Biochemist: The site on this tail assembly chaperone mixes greasy side chains with lysines and arginines, so a binder must bury the former without stranding the charges. Ours is an 80-residue minibinder.

The target: MSNKPWLKKKDERVINVMGAEITLKKISFGDSRNAIQQAFQVDPFTKKSTVDATLLGVLRALYQIKDWNLTDEEGNKLPITLDTFDNLLDEDFVSQIIKEVQEISDEVKAEEKK

The starting binder: DLDEDFEFSEENRAIIKAFIEAFEDYAKKNGEDPEEVIEALEQAKNAEEFFDAFFEFFDEYGDGDDLFDFFEEALAKMKQ

Predicted structure:
Amino acid sequence: MSNKPWLKKKDERVINVMGAEITLKKISFGDSRNAIQQAFQVDPFTKKSTVDATLLGVLRALYQIKDWNLTDEEGNKLPITLDTFDNLLDEDFVSQIIKEVQEISDEVKAEEKK
Amino acid sequence: DLDEDFEFSEENRAIIKAFIEAFEDYAKKNGEDPEEVIEALEQAKNAEEFFDAFFEFFDEYGDGDDLFDFFEEALAKMKQ
Repeated sequence: MSNKPWLKKKDERVINVMGAEITLKKISFGDSRNAIQQAFQVDPFTKKSTVDATLLGVLRALYQIKDWNLTDEEGNKLPITLDTFDNLLDEDFVSQIIKEVQEISDEVKAEEKK
Repeated sequence: DLDEDFEFSEENRAIIKAFIEAFEDYAKKNGEDPEEVIEALEQAKNAEEFFDAFFEFFDEYGDGDDLFDFFEEALAKMKQ
């Protein structure tokens, strides 16, 4: 917690998912655009269009993670990347992260829309 | 009107329609005038220009969550 209330509020939350501490952030516009560009291979001027709805949801959650205390077997911090989600973390754990990150994001957005 | 220099398939026209309808719905919900963006879409010559019209709008008048919500709505309309 900041002891300097005259500074801009940090838009951070810490959640606990199965014992792991995960620090969240509001998704930036640039990260949202990047996620959309990766998941939406839509070209209205050609006949090739694909949309990966699963990837879109994963990236939306991933890009709201600022930090975490996850480490490998040697104690090295795991990078906050798609590769970590796909190849290093347990599938059920990843699913729970995505679910809880989006739930908190929806709560924060509802408070801000006023 | 869309750019008529390109021959559009029925699928491409449905995609363009879905994005325009999603944007009109968004603009109405948020009290925004969609005309400038729709005019930019009509001038677009390729996919980059087409999507940049939306990215520029949400960079100015929205945020990353609004951009995501709009694209999810457009996806839903594409699959109708």

Structural biologist: Every structure and binding outcome here is a computer prediction, not a measurement. The changes are all in the binder, and the residues they touch are the target's. Each mutant is built on, and compared with, the template, our best design so far.

Biochemist: In helix 1, F19 rests on the target's F40, while loop residue F8 lies against F45. Would F8->W/F19->Y compromise the binder's hold?

Structural biologist: Yes, severely, by prediction. No reliable complex emerges. Extra bulk or a poorly accommodated hydroxyl could be responsible.

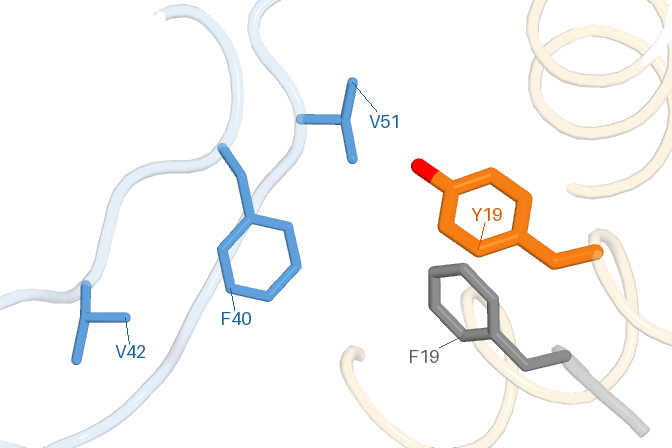
F19->Y near target F40, V42 and V51, with the old side chain gray, the new one orange and target residues blue. The close-ups each come from a single predicted structure, whose polar contacts are dashed; some don't hold up in repeat predictions, and the text doesn't count them.

Biochemist: I15 contacts V42, and loop residue N46 grazes F45. Does I15->L/N46->S disrupt association?

Structural biologist: Yes, predicted association falls sharply, leaving no trustworthy pose to explain why.

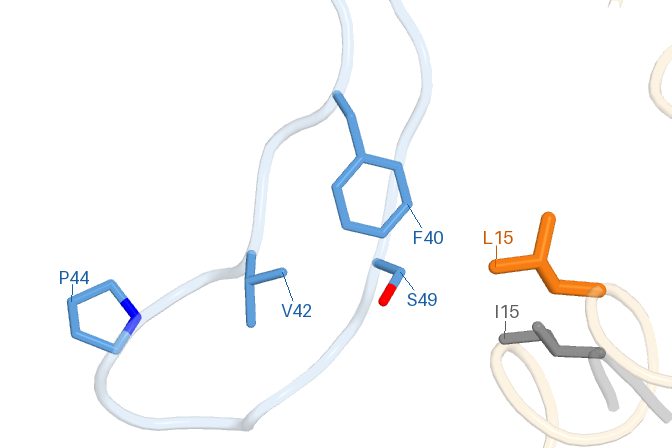
I15->L with target F40, V42, P44 and S49.

Biochemist: Take F19 again, on F40, with loop residue K45, which brushes F45. Is F19->L/K45->E favourable or unfavourable?

Structural biologist: Favourable in the model, so this becomes the template. L19 has no persistent target contact, and E45 still only brushes F45. Elsewhere, F8 reaches P44, F58 meets F29, and D65 gains a backbone hydrogen bond with R60. A smaller residue 19 may let the binder settle differently.

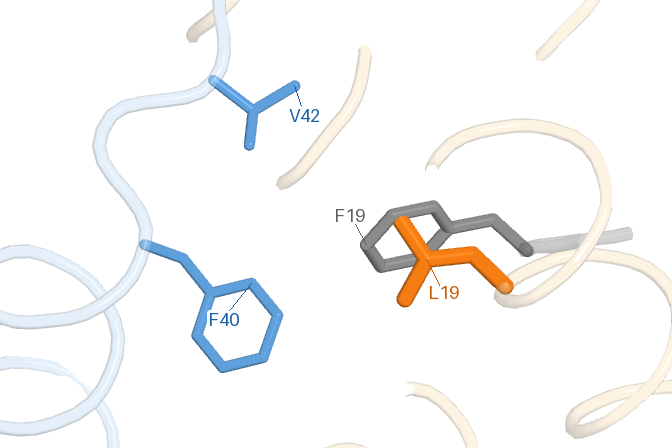
F19->L with target F40 and V42.

Biochemist: In helix 3, A47 touches D43 and D59 touches F29. Evaluate A47->M/D59->E: better, worse or equivalent?

Structural biologist: A better predicted binder, and both changes carry forward. M47 lies on V42, plausibly a good partner for a flexible hydrophobic chain, and E59 stays on F29. Binder N12 now bonds to the S49 backbone, S9 meets K48, and I15 trades V42 for S49, although the new F8 and F58 contacts go.

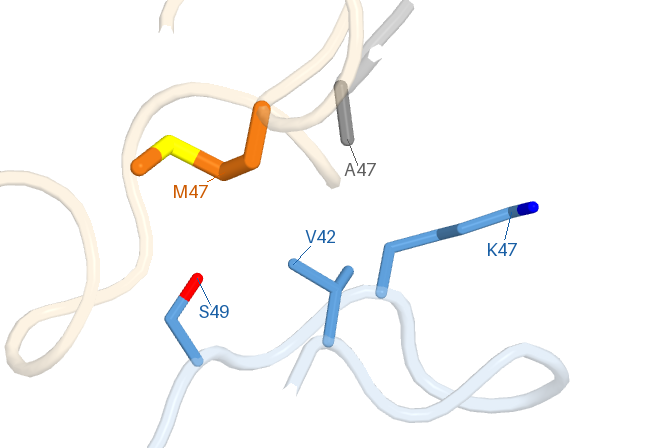
A47->M with target V42, K47 and S49, the old binder overlaid on the new pose.

Biochemist: M47 covers V42, and E11 in helix 1 skims K48 and S49. Before I order E11->K/M47->H, does it hurt binding?

Structural biologist: Yes, predicted binding suffers badly. H47 still reaches V42, but N12 loses its bond to the K47 backbone, and S9 and I15 lose contacts. Histidine may suit valine less well, or K11 may be unwelcome near the target's lysines.

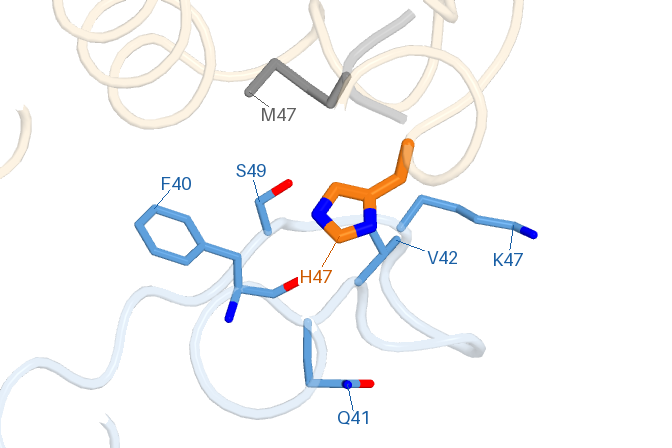
M47->H with target F40, Q41, V42, K47 and S49.

Biochemist: F68 in helix 4 spans I27, S32, A35, L56 and R60, while I38 in helix 2 has no lasting target contact. With I38->A/F68->I, which way would binding move?

Structural biologist: Upward, the model suggests, making this the template. I68 touches only L56 and R60, A38 stays off the target, and I15 leaves S49. Those losses don't explain the gain; perhaps smaller side chains ease the fit.

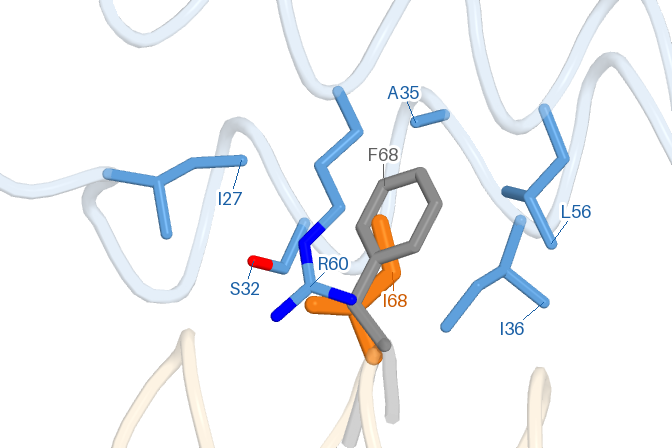
F68->I with target I27, S32, A35, I36, L56 and R60.

Biochemist: Also in helix 4, G64 makes a backbone hydrogen bond with S32, and E72 a salt bridge with R60. Would G64->P/E72->F weaken the hold?

Structural biologist: Yes, the modelled hold is far weaker. P64 meets F29 without the S32 bond, and F72 lies across L56, G57 and R60. Added hydrophobic contact may not repay the lost charge pairing, though the proline clouds that reading.

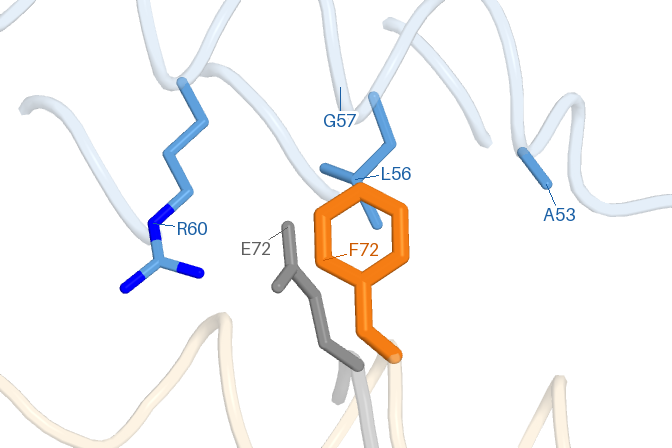
E72->F with target A53, L56, G57 and R60.

Biochemist: I15 now sits on F40 and V51, with G64 bonded to S32. Does I15->L/G64->P disturb association?

Structural biologist: Yes, strongly, in the prediction. The binder shifts, L15 merely grazes V51, P64 meets F29, and N12 loses its bonds to the K47 and S49 backbone. Leucine's different branching may fit that strand surface poorly.

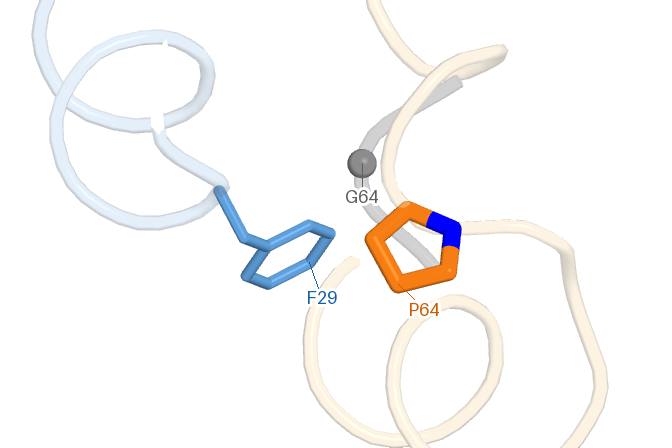
G64->P with target F29, the old binder overlaid on the new pose.

Biochemist: N12 bonds to the backbone of K47 and S49, and to the S49 side chain; G64 bonds to S32. Is N12->H/G64->P favourable?

Structural biologist: It is predicted to be very unfavourable. P64 keeps the S32 bond and touches I27, S28 and F29. H12 still bonds to S49 but loses the backbone bonds, and F71 leaves F40. A ring probably cannot copy the geometry of asparagine's amide.

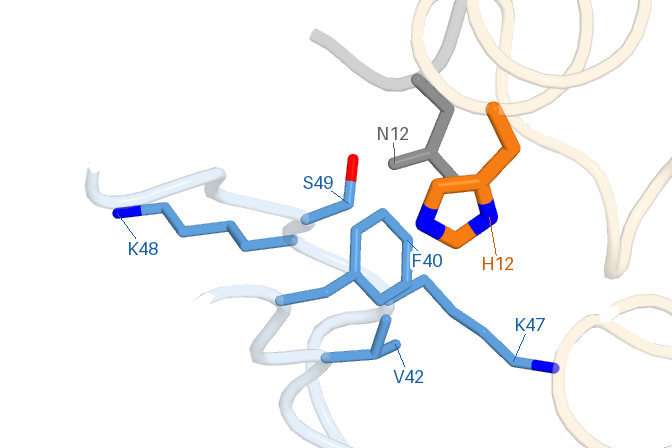
N12->H with target F40, V42, K47, K48 and S49.

Biochemist: I15 touches F40 and V51, whereas E39 in helix 2 makes no regular contact. Is I15->L/E39->R better, worse or equivalent?

Structural biologist: Much worse, as computed. L15 keeps F40 but loses V51, and R39 stays clear of the target. Every mutant carrying L15 has fared badly, which suggests isoleucine's shape matters, though L15 never appears alone.

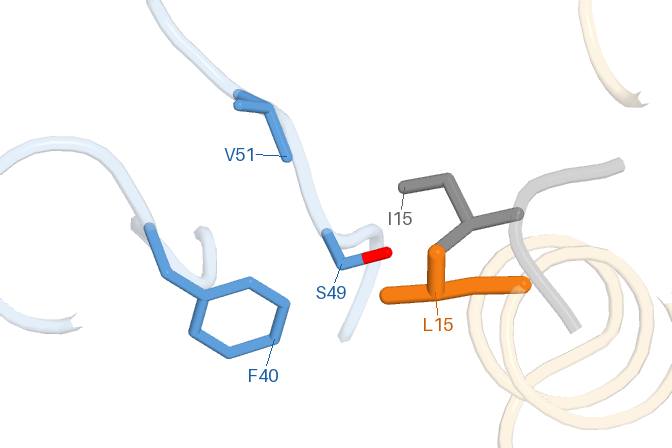
I15->L with target F40, S49 and V51.

Biochemist: E59 lies against F29, and F71 in helix 4 against I36 and F40. Would ordering E59->N/F71->N cost us binding?

Structural biologist: Yes, a great deal of predicted binding, and no dependable pose remains. A small polar amide is probably a poor cover for I36 and F40.

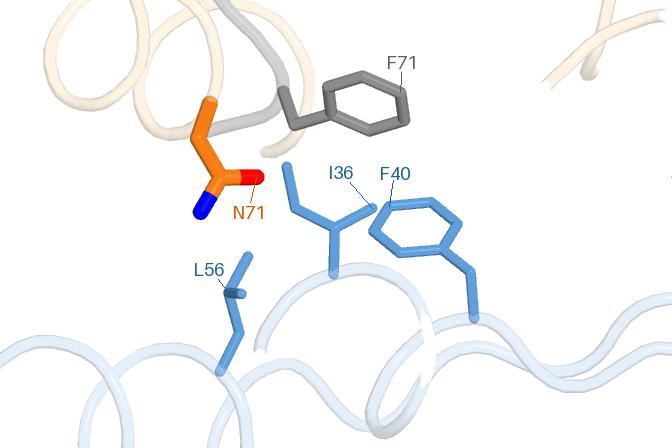
F71->N with target I36, F40 and L56, the mutant overlaid on the template's pose.

Biochemist: L75 in helix 4 contacts F40, V51 and A53, and G64 has its S32 bond. If the template acquires G64->P/L75->I, where does binding go?

Structural biologist: Probably nowhere; the prediction stays about flat, so the template stands. I75 keeps the same partners, and P64 retains the S32 bond while touching I27, S28 and F29. E59 gains a salt bridge with R33 as D63 loses one with K26. Proline can evidently be tolerated, which casts suspicion on its earlier companions.

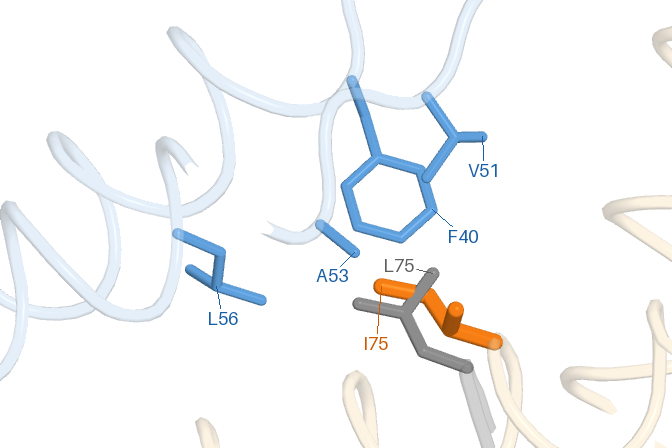
L75->I with target F40, V51, A53 and L56.

Biochemist: D65 in helix 4 pairs with R60 and touches K109, while I68 rests on L56 and R60. Would D65->S/I68->L loosen the hold?

Structural biologist: Yes, drastically, in the model, which gives no credible pose. Position 68 has accepted both phenylalanine and isoleucine, so I suspect the lost charge, without excluding leucine.

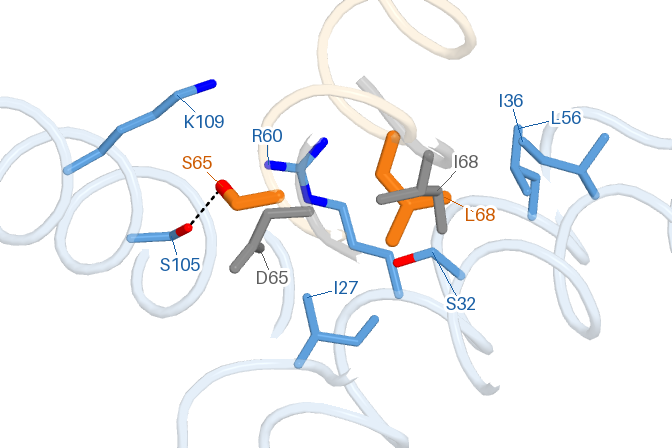
D65->S/I68->L with target I27, S32, I36, L56, R60, S105 and K109.

Biochemist: M47 lies on V42, and G64 bonds to S32. Does M47->E/G64->M disrupt association?

Structural biologist: Yes, computed association drops steeply, with no convincing complex. A carboxylate may be ill suited to V42, and methionine may crowd the target helix around S32.

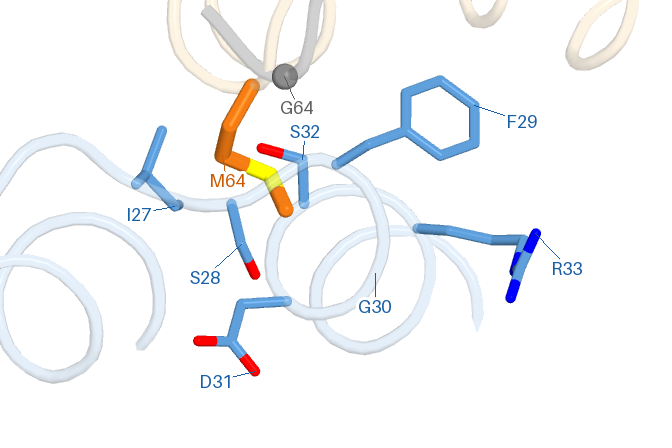
G64->M with target I27 through R33, the mutant overlaid on the template's pose.

Biochemist: E59 touches F29, and D65 contacts R60 and K109. Is E59->I/D65->N favourable or unfavourable?

Structural biologist: Strongly unfavourable by prediction, and the pose is uncertain. Asparagine keeps aspartate's shape without its charge, again pointing to the R60 salt bridge, but an acid disappears at 59 too.

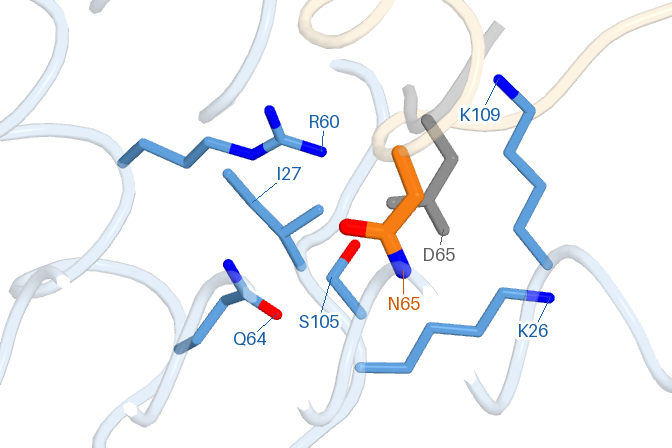
D65->N with target K26, I27, R60, Q64, S105 and K109.

Biochemist: F51 in helix 3 touches F40, and F71 covers I36 and F40. How does F51->M/F71->L compare?

Structural biologist: It is a far worse predicted binder, with no settled pose. Both replacements are hydrophobic, so greasiness alone seems insufficient; F40 may need aromatic neighbours.

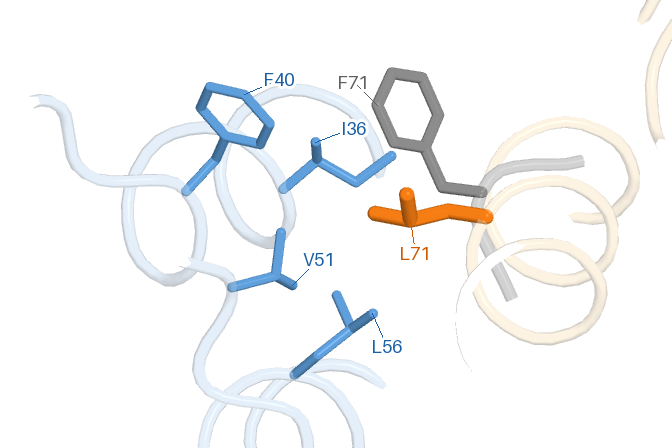
F71->L with target I36, F40, V51 and L56.

Biochemist: G64 bonds to S32, and F71 sits on I36 and F40. Before I order G64->M/F71->W, does it hurt?

Structural biologist: Yes, modelled binding suffers heavily, and the binder cannot be placed reliably. Both changes add bulk, so crowding at either site is plausible.

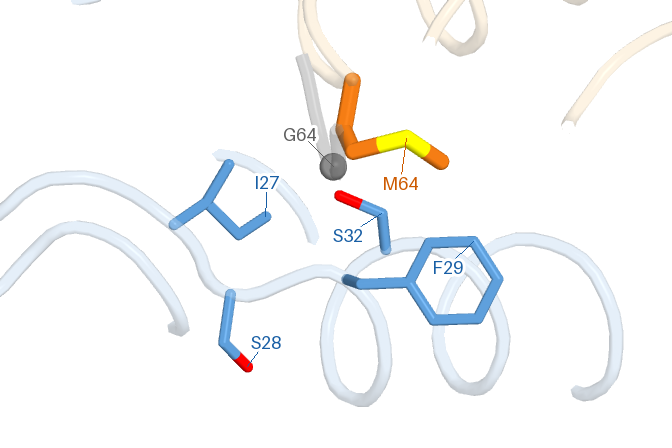
G64->M with target I27, S28, F29 and S32.

Biochemist: Which design comes out best overall?

Structural biologist: The one carrying F19->L/I38->A/K45->E/A47->M/D59->E/F68->I. It is predicted to bind far better than the start, with a confidently modelled interface. Those changes came in pairs, so none earns individual credit.

Its sequence: DLDEDFEFSEENRAIIKALIEAFEDYAKKNGEDPEEVAEALEQAENMEEFFDAFFEFFEEYGDGDDLIDFFEEALAKMKQ

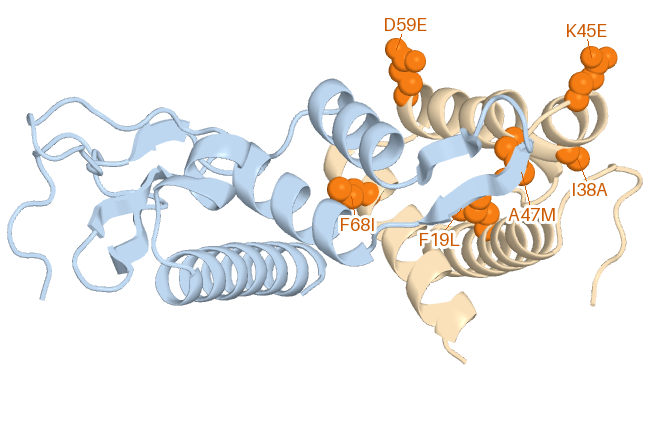
The final complex, target pale blue and binder pale orange, with side chains that differ from the start as orange spheres.

Biochemist: So what does this target want from a binder?

Structural biologist: The predictions favour a closely fitted hydrophobic centre. That means phenylalanines at binder positions 51 and 71 around the target's F40 and I36, isoleucine at 15 on F40 and V51, methionine at 47 on V42, and leucine or isoleucine at 75. Binder F55 and L67 cover the target helix around R33 and I36, and aliphatic side chains suffice at 19 and 68.

Around that centre, they favour asparagine at 12 to bond with the target's strand backbone, glycine or possibly proline at 64 beside S32, and acids at 65, 69 and 72 facing R60 and K109, with D63 near K26 and E59 by F29. With the caution that every change had a partner, they argue against removing the acids at 59, 65 or 72, leucine at 15, histidine at 12, polar residues at 47, methionine at 64, and replacing F71.